# Mutating a minibinder against a Lokiarchaeota gelsolin-like protein

A phenylalanine on a helix, flanked by a proline, two lysines and a glutamate, marks the binding site on our target, a gelsolin-like domain-containing protein from a Candidatus Lokiarchaeota archaeon. Every structure and binding effect here is predicted; nothing is measured.

Target sequence: MSKEPNQFDNNKLHKNQQEEPMNEQNFNFLIFKLNVQSEEFEELKINQDEKVEHLLDSDEILLFVDNLNHRVWIWEGKNTSPKMKFISAELASIVRDQYAIDYNITTIDGGDEPIEFKILLGLELEV

Starting binder: MESIIMKILKKIVRIIMKAIYEAYKKYGNKEFYRKSMREVMKAVEDDEDLAQEFLKTYREYKKQL

The two are predicted to dock like this:
Amino acid sequence: MSKEPNQFDNNKLHKNQQEEPMNEQNFNFLIFKLNVQSEEFEELKINQDEKVEHLLDSDEILLFVDNLNHRVWIWEGKNTSPKMKFISAELASIVRDQYAIDYNITTIDGGDEPIEFKILLGLELEV
Amino acid sequence: MESIIMKILKKIVRIIMKAIYEAYKKYGNKEFYRKSMREVMKAVEDDEDLAQEFLKTYREYKKQL
Repeated sequence: MSKEPNQFDNNKLHKNQQEEPMNEQNFNFLIFKLNVQSEEFEELKINQDEKVEHLLDSDEILLFVDNLNHRVWIWEGKNTSPKMKFISAELASIVRDQYAIDYNITTIDGGDEPIEFKILLGLELEV
Repeated sequence: MESIIMKILKKIVRIIMKAIYEAYKKYGNKEFYRKSMREVMKAVEDDEDLAQEFLKTYREYKKQL
């Protein structure tokens, strides 16, 4: 499934401007995806209609800036290589220093997500 | 059971990384440390076992810093 380039991201910004959410979702975190070829974390702009759990691809590494818990999460998909994991660890400090100075960085293995991360994404509402 | 050659290569990787880490502890040059570790990863990235050894060792040193 190909990602729409920049047009899709505008919906997230528009929603945040329109709703001024009080307590959770799109305002409380940023998401970045590792681009191994360019060696950068590229920010993902999420449309309100998109479910974030669909971004949890076993072939990808994602970085979440979690302003609710004051934490940076590095989510490592099950099929990612040691090279990807090293690059993500190296880059995570740079992204943290730019967006979330002094936040702790926590690395998560895909499939072993801590409760605080699941709550952030709305995955733990059913237990 | 891991081959003898792989055990030797893993030890070489760890020795190089220890030298880089000790140099960083002594001289404090963050950019040299970052670039040196990146060179080691480039050297081992095509071998899954060596790359895993590098990553494990890198994470150990990162905790100590």

The binder has three helices, of which the second and third meet target Phe86 and its surroundings. It is 65 residues long, so any higher number belongs to the target. Each variant mutates the current lead, the best binder so far.

## Arginine 38 to glutamate, methionine 41 to arginine, tyrosine 58 to methionine, arginine 59 to glutamate

On helix 2, Arg38 pairs with target Glu39 and Glu90 and touches Phe86, while Met41 covers Pro82, Lys83 and Phe86. On helix 3, Tyr58 touches Phe86 and Arg59 pairs with Glu76.

The predicted outcome is a large loss of affinity. No reliable complex emerges, plausibly because both new glutamates face acidic partners and a charge enters the hydrophobic patch.

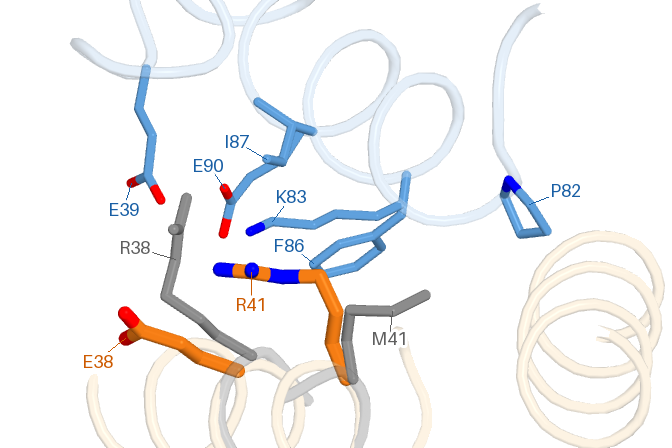
Methionine 41 to arginine and arginine 38 to glutamate, overlaid on the earlier pose (old side chains gray, new orange), with target Glu39, Phe86 and Glu90 in blue. The close-ups each come from a single predicted structure, whose polar contacts are dashed; the text follows the consensus of the predictions, so the two can differ.

## Isoleucine 4 to leucine, glutamine 52 to glutamate, arginine 59 to phenylalanine

Ile4, on helix 1, lies outside the interface. Gln52 rests against target Pro82, and Arg59 forms its salt bridge with Glu76.

With these mutations, the modelled binder holds less tightly. Glu52 still meets Pro82 and Phe59 finds Ala89, while Arg38 leaves Phe86. The new hydrophobic contact probably cannot repay the lost salt bridge.

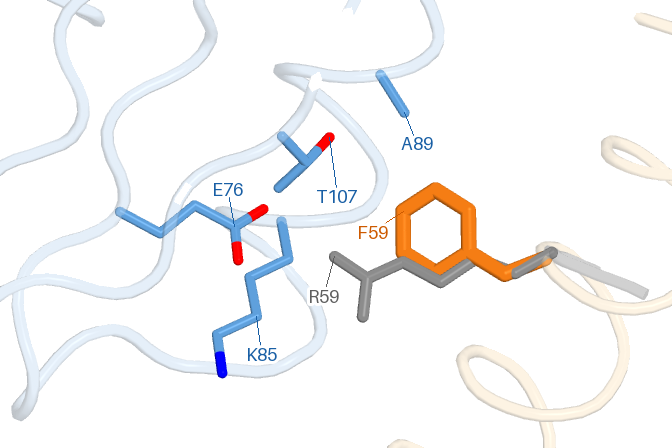
Arginine 59 to phenylalanine, with target Glu76 and Ala89.

## Glutamate 39 to alanine, lysine 42 to aspartate, aspartate 49 to proline

The binder's Glu39 and Lys42 (helix 2) and Asp49 (helix 3) make no lasting target contact.

Predicted binding improves, and this variant becomes the current lead. Asp42 forms a salt bridge with target Lys83. Offering that lysine an opposite charge is the likeliest benefit, although the other two mutations may contribute.

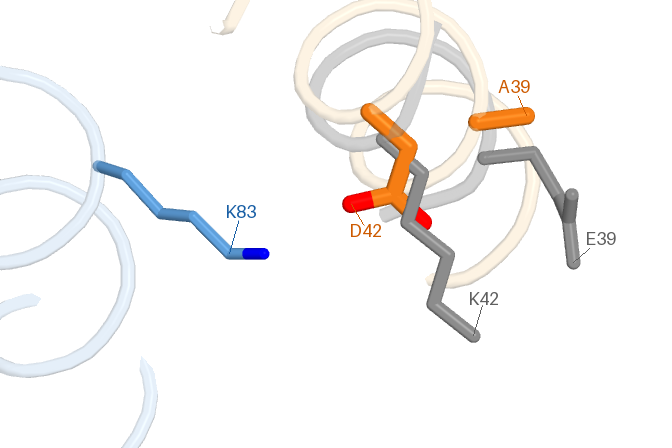
Lysine 42 to aspartate and glutamate 39 to alanine, with target Lys83.

## Tyrosine 27 to threonine, phenylalanine 32 to glycine, glutamine 64 to lysine

These residues sit one on each helix, and none steadily touches the target.

The prediction is essentially no change in affinity. The replacements also stay clear of the target, and they are not kept.

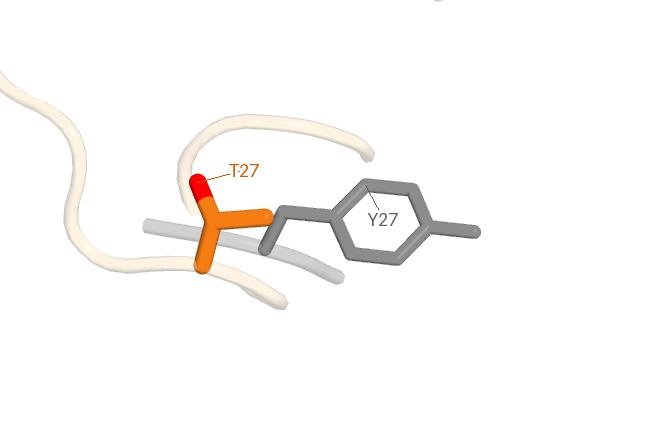
Tyrosine 27 to threonine, with no target residue nearby.

## Methionine 17 to valine, tyrosine 27 to threonine, lysine 35 to glutamate

Met17 and Tyr27 on helix 1 and Lys35 on helix 2 all lack steady target partners.

This variant is predicted to bind more tightly and becomes the current lead. The new residues form no lasting contacts, but Tyr58 gains a hydrogen bond to target Glu90, and Lys62 settles against Ala89. The effect seems indirect, and no single mutation can be credited.

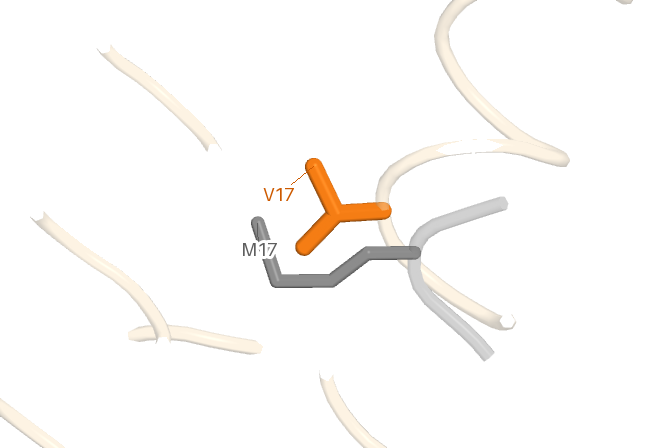
Methionine 17 to valine, with no target residue nearby.

## Methionine 37 to aspartate, arginine 59 to threonine, lysine 62 to arginine

Met37, on helix 2, touches target Phe86. On helix 3, Arg59 pairs with Glu76 and lies along Lys85, while Lys62 meets Ala89.

Computed binding suffers greatly. Thr59 and Arg62 disengage and Tyr58 loses its hydrogen bond and Ala89 contact, although Arg38 pairs with Glu90. Asp37 stays against Phe86, where shielding its charge from water is probably costly.

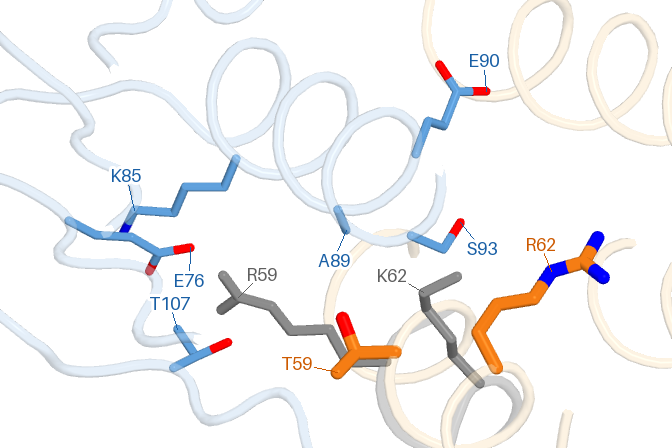
Lysine 62 to arginine and arginine 59 to threonine, with target Glu76, Lys85 and Ala89.

## Methionine 41 to arginine, aspartate 42 to glutamate, arginine 59 to glutamine

Met41 spans target Pro82, Lys83 and Phe86. Asp42 pairs with Lys83, and Arg59 with Glu76.

The expected result is a steep loss of affinity, and the binder cannot be placed reliably. Arg41 would bring positive charge beside Lys83, while neutral Gln59 cannot form a salt bridge; either could hurt.

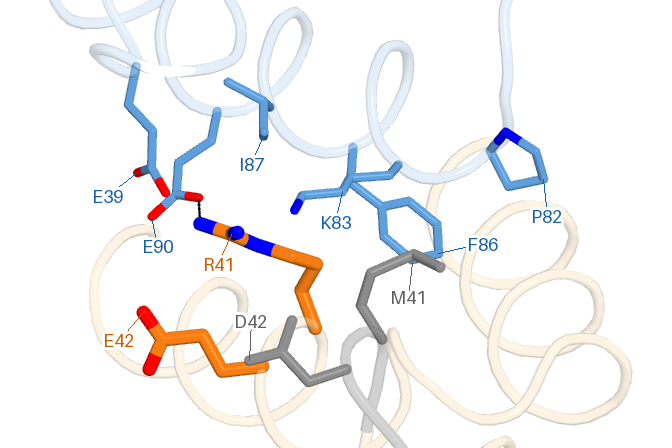
Methionine 41 to arginine and aspartate 42 to glutamate, with target Pro82, Lys83 and Phe86.

## Arginine 38 to lysine, glutamate 45 to glutamine, phenylalanine 54 to tyrosine, leucine 55 to asparagine

On helix 2, Arg38 and Glu45 pair with target Glu39 and Lys83, respectively. On helix 3, Phe54 touches Phe86, and Leu55 nestles among Pro82, Lys85 and Phe86.

The modelled binder holds far less tightly and has no dependable pose. Making hydrophobic contacts more polar while removing a salt bridge is a likely cause.

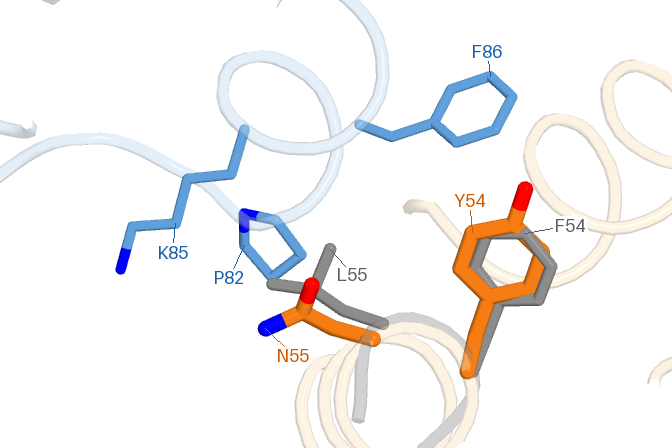
Leucine 55 to asparagine and phenylalanine 54 to tyrosine, overlaid on the earlier pose, with target Pro82, Lys85 and Phe86.

## Glutamate 48 to arginine, glutamine 52 to serine, tyrosine 58 to phenylalanine

Along helix 3, Glu48 grazes target Pro82 and Gln52 rests against it. Tyr58 touches Phe86, Ala89 and its hydrogen-bond partner, Glu90.

Predicted binding suffers. Arg48 reaches Pro82, but Ser52 only brushes it and Met41 leaves it. Phe58 retains just Phe86, and Lys62 loses Ala89, suggesting that the tyrosine hydroxyl helps anchor this end of the helix.

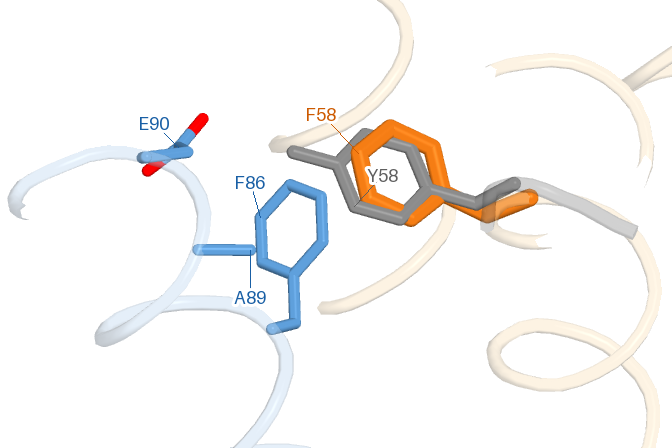
Tyrosine 58 to phenylalanine, with target Phe86, Ala89 and Glu90.

## Arginine 34 to tyrosine, leucine 55 to tryptophan, arginine 59 to aspartate

Arg34, on helix 2, skims target Glu90. Leu55 sits among Pro82, Lys85 and Phe86, and Arg59 pairs with Glu76.

The computed outcome is a large loss of affinity, with no trustworthy pose. Tryptophan may be too bulky for the leucine's space, and Asp59 may repel Glu76.

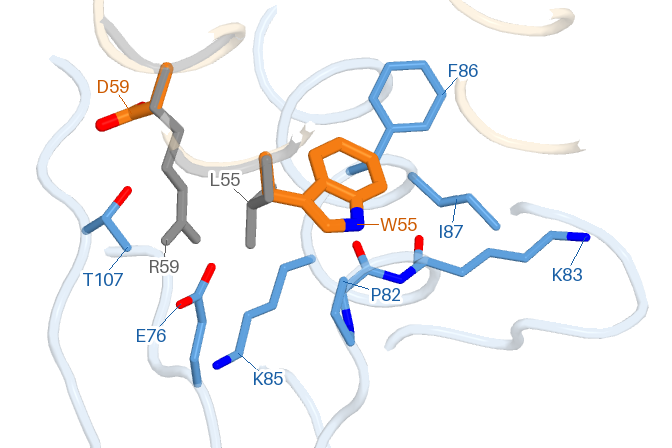
Leucine 55 to tryptophan and arginine 59 to aspartate, overlaid on the earlier pose, with target Glu76, Lys85 and Phe86.

## Tyrosine 33 to valine, leucine 55 to threonine, arginine 59 to proline

Tyr33, on helix 2, only grazes target Glu90, whereas Leu55 and Arg59 hold the hydrophobic patch and Glu76.

This variant is expected to bind far less tightly, and its placement is uncertain. Threonine offers less hydrophobic surface, and proline, besides lacking a charge, probably distorts helix 3.

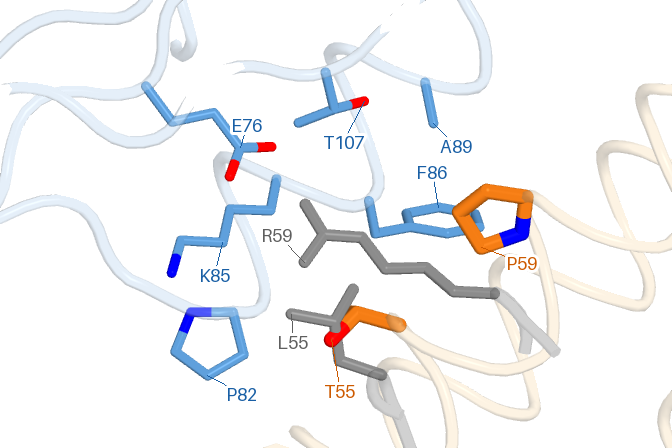
Leucine 55 to threonine and arginine 59 to proline, with target Glu76, Pro82 and Phe86.

## Arginine 38 to lysine, glutamine 52 to arginine, tyrosine 58 to phenylalanine

Arg38 meets target Glu39 and Phe86, close to the like charge of Lys83. Gln52 touches Pro82, and Tyr58 hydrogen-bonds to Glu90.

Modelled binding suffers. Lys38 preserves both favorable contacts, but Arg52 trades Pro82 for a place near positive Lys85. Phe58 touches Phe86 and Glu90 without the hydrogen bond. Repulsion and the missing hydroxyl may both count.

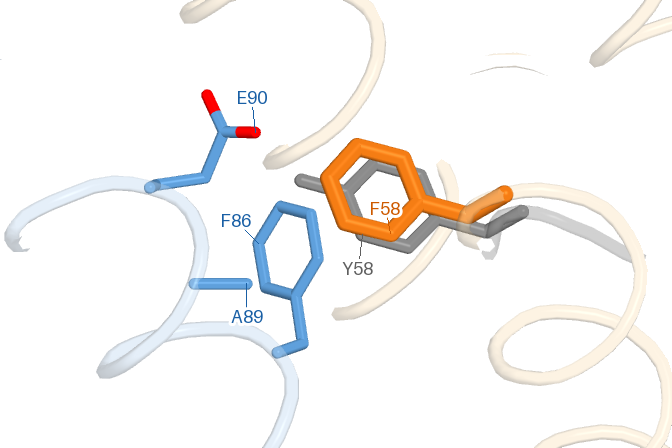
Tyrosine 58 to phenylalanine, beside target Phe86, Ala89 and Glu90.

## Glutamate 48 to lysine, leucine 55 to phenylalanine, lysine 62 to alanine

Glu48 brushes target Pro82, Leu55 contacts Pro82, Lys85 and Phe86, and Lys62 meets Ala89.

The prediction is a severe loss of affinity. Lys48 and Ala62 have no steady partners, Phe55 and Met41 both miss Pro82, and Tyr58 leaves Ala89, though Arg38 gains Glu90. The larger ring may wedge the surfaces apart.

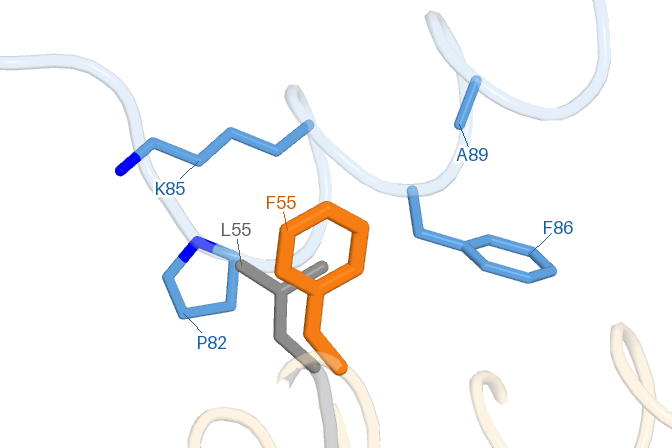
Leucine 55 to phenylalanine, with target Pro82, Lys85 and Phe86.

## Tyrosine 33 to threonine, arginine 38 to glutamate, methionine 41 to lysine, phenylalanine 54 to tryptophan

Tyr33 skims target Glu90. Arg38, Met41 and Phe54 surround Phe86, with Arg38 also pairing with target Glu39.

With these mutations, the binder is predicted to hold much less tightly, and no convincing complex forms. Glu38 would face target Glu39, and Lys41 target Lys83, so repulsion is a reasonable suspect.

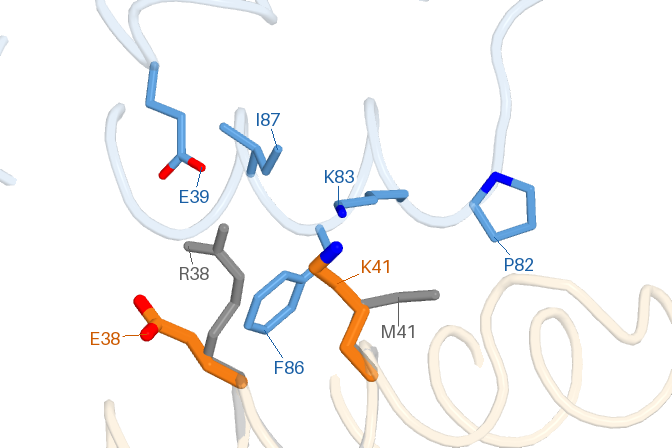
Methionine 41 to lysine and arginine 38 to glutamate, overlaid on the earlier pose, with target Glu39, Lys83 and Phe86.

## Arginine 34 to asparagine, alanine 51 to leucine, phenylalanine 54 to tryptophan

Arg34 grazes target Glu90. On helix 3, Ala51 sits against Pro82 and Phe54 against Phe86.

Predicted binding suffers badly. Asn34 makes only glancing contacts, while Leu51 and Trp54 keep their partners. Although Tyr33 gains a hydrogen bond to Glu90, Met41 loses Pro82 and Phe86, Glu45 loosens against Lys83, and Arg59 nears positive Lys85. Added bulk seems to displace neighboring contacts.

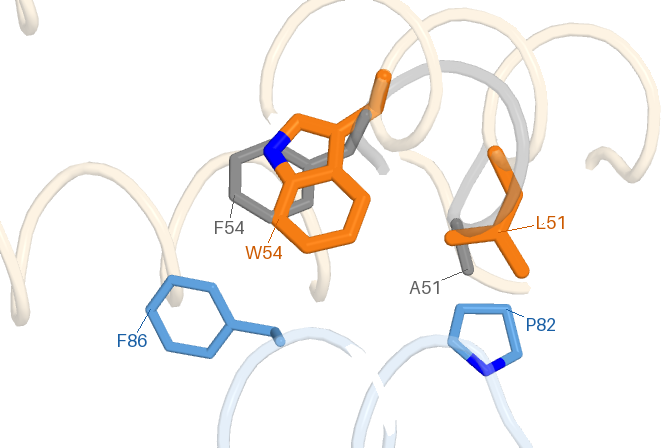
Phenylalanine 54 to tryptophan and alanine 51 to leucine, with target Pro82 and Phe86.

## Arginine 38 to glutamate, phenylalanine 54 to valine, arginine 59 to glutamate

The two arginines pair with target Glu39 and Glu76, and Phe54 touches Phe86.

The expected outcome is a large loss of affinity. Glu38 now sits near the like charge of target Glu39, Val54 and Glu59 lose contact, and Lys62 switches to a hydrogen bond with the Ala89 backbone. Reversed charges and lost packing probably share the blame.

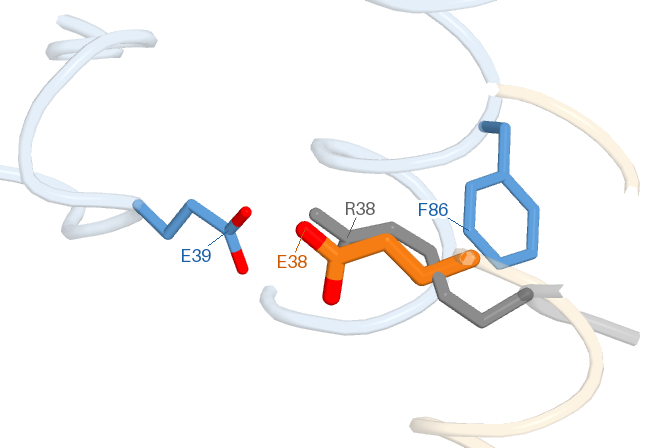
Arginine 38 to glutamate, with target Glu39 and Phe86.

## Tyrosine 21 to phenylalanine, lysine 30 to glutamate, phenylalanine 32 to glycine, glutamate 60 to lysine

None of these residues, spread over all three helices, steadily contacts the target.

The modelled binder holds more tightly and becomes the current lead. The replacements remain off the interface, but Tyr33 now rests against target Glu90 and hydrogen-bonds to it. Meanwhile Arg38 leaves Phe86, Met41 leaves Pro82 and Lys62 leaves Ala89, so contacts alone do not explain the gain.

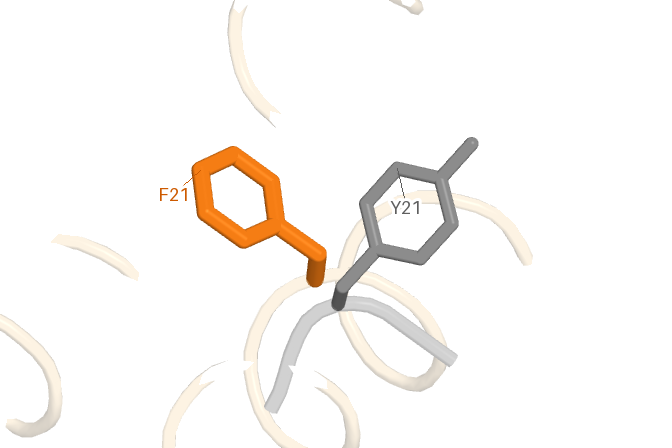
Tyrosine 21 to phenylalanine, with no target residue nearby.

## Arginine 34 to lysine, leucine 55 to phenylalanine, arginine 59 to lysine

In this lead, Arg34 brushes target Glu90 and Ile94, Leu55 touches Pro82 and Lys85, and Arg59 pairs with Glu76.

Computed binding suffers. Lys34 keeps the same light contacts and Phe55 adds Phe86, but Lys59 loses the salt bridge. Lysine may lack the necessary reach, and the bulkier Phe55 may also contribute.

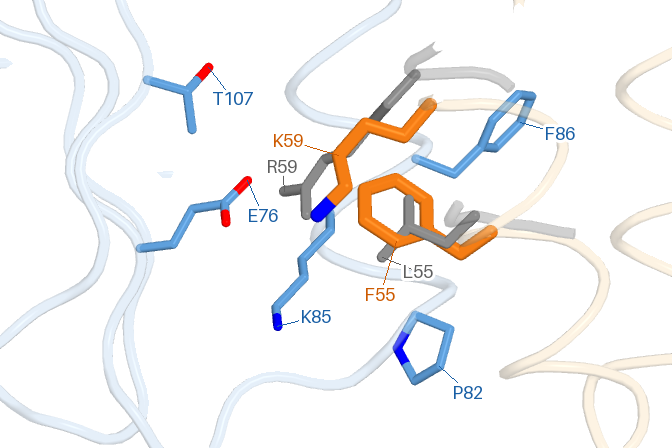
Leucine 55 to phenylalanine and arginine 59 to lysine, with target Glu76, Lys85 and Phe86.

## The final design

The best design combines the three accepted sets of mutations: Ala39, Asp42 and Pro49; Val17, Thr27 and Glu35; and Phe21, Glu30, Gly32 and Lys60. It is predicted to bind far better than the start, with a confidently modelled interface.

Final binder: MESIIMKILKKIVRIIVKAIFEAYKKTGNEEGYRESMRAVMDAVEDDEPLAQEFLKTYRKYKKQL

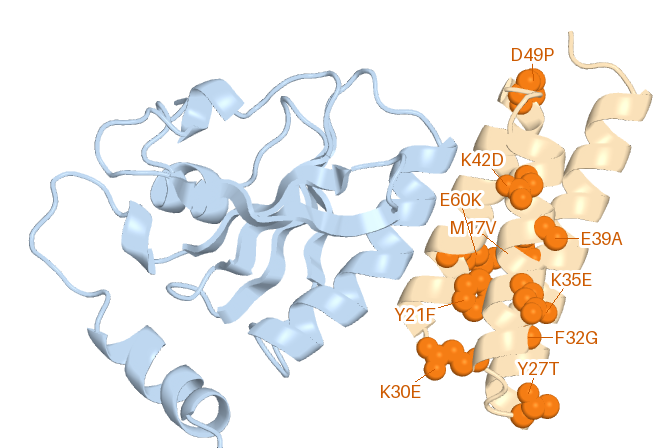
The final complex, with the target pale blue, the binder pale orange and mutated side chains as orange spheres.

## What this target wants

The predictions favor a snug hydrophobic cradle for target Phe86, built from binder Met37, Met41, Phe54 and Tyr58. Beside it, small Ala51, neutral Gln52 and medium-sized Leu55 cover target Pro82.

Around this center, they favor complementary polar groups: a positive residue at binder position 38 for target Glu39, arginine at 59 for Glu76, and acids at 45 and perhaps 42 for Lys83. Target Glu90 takes hydrogen bonds from Tyr33 and Tyr58 and a salt bridge from Lys62.

They disfavor charges at binder positions 37 and 41, extra bulk at 51, 54 and 55, polar residues at 55, acids at 38 and 59, and removing the Tyr58 hydroxyl. Because mutations come in groups, each preference is an inference. Every predicted gain here leaves the central contact residues unmutated and changes positions at or beyond the rim of the interface.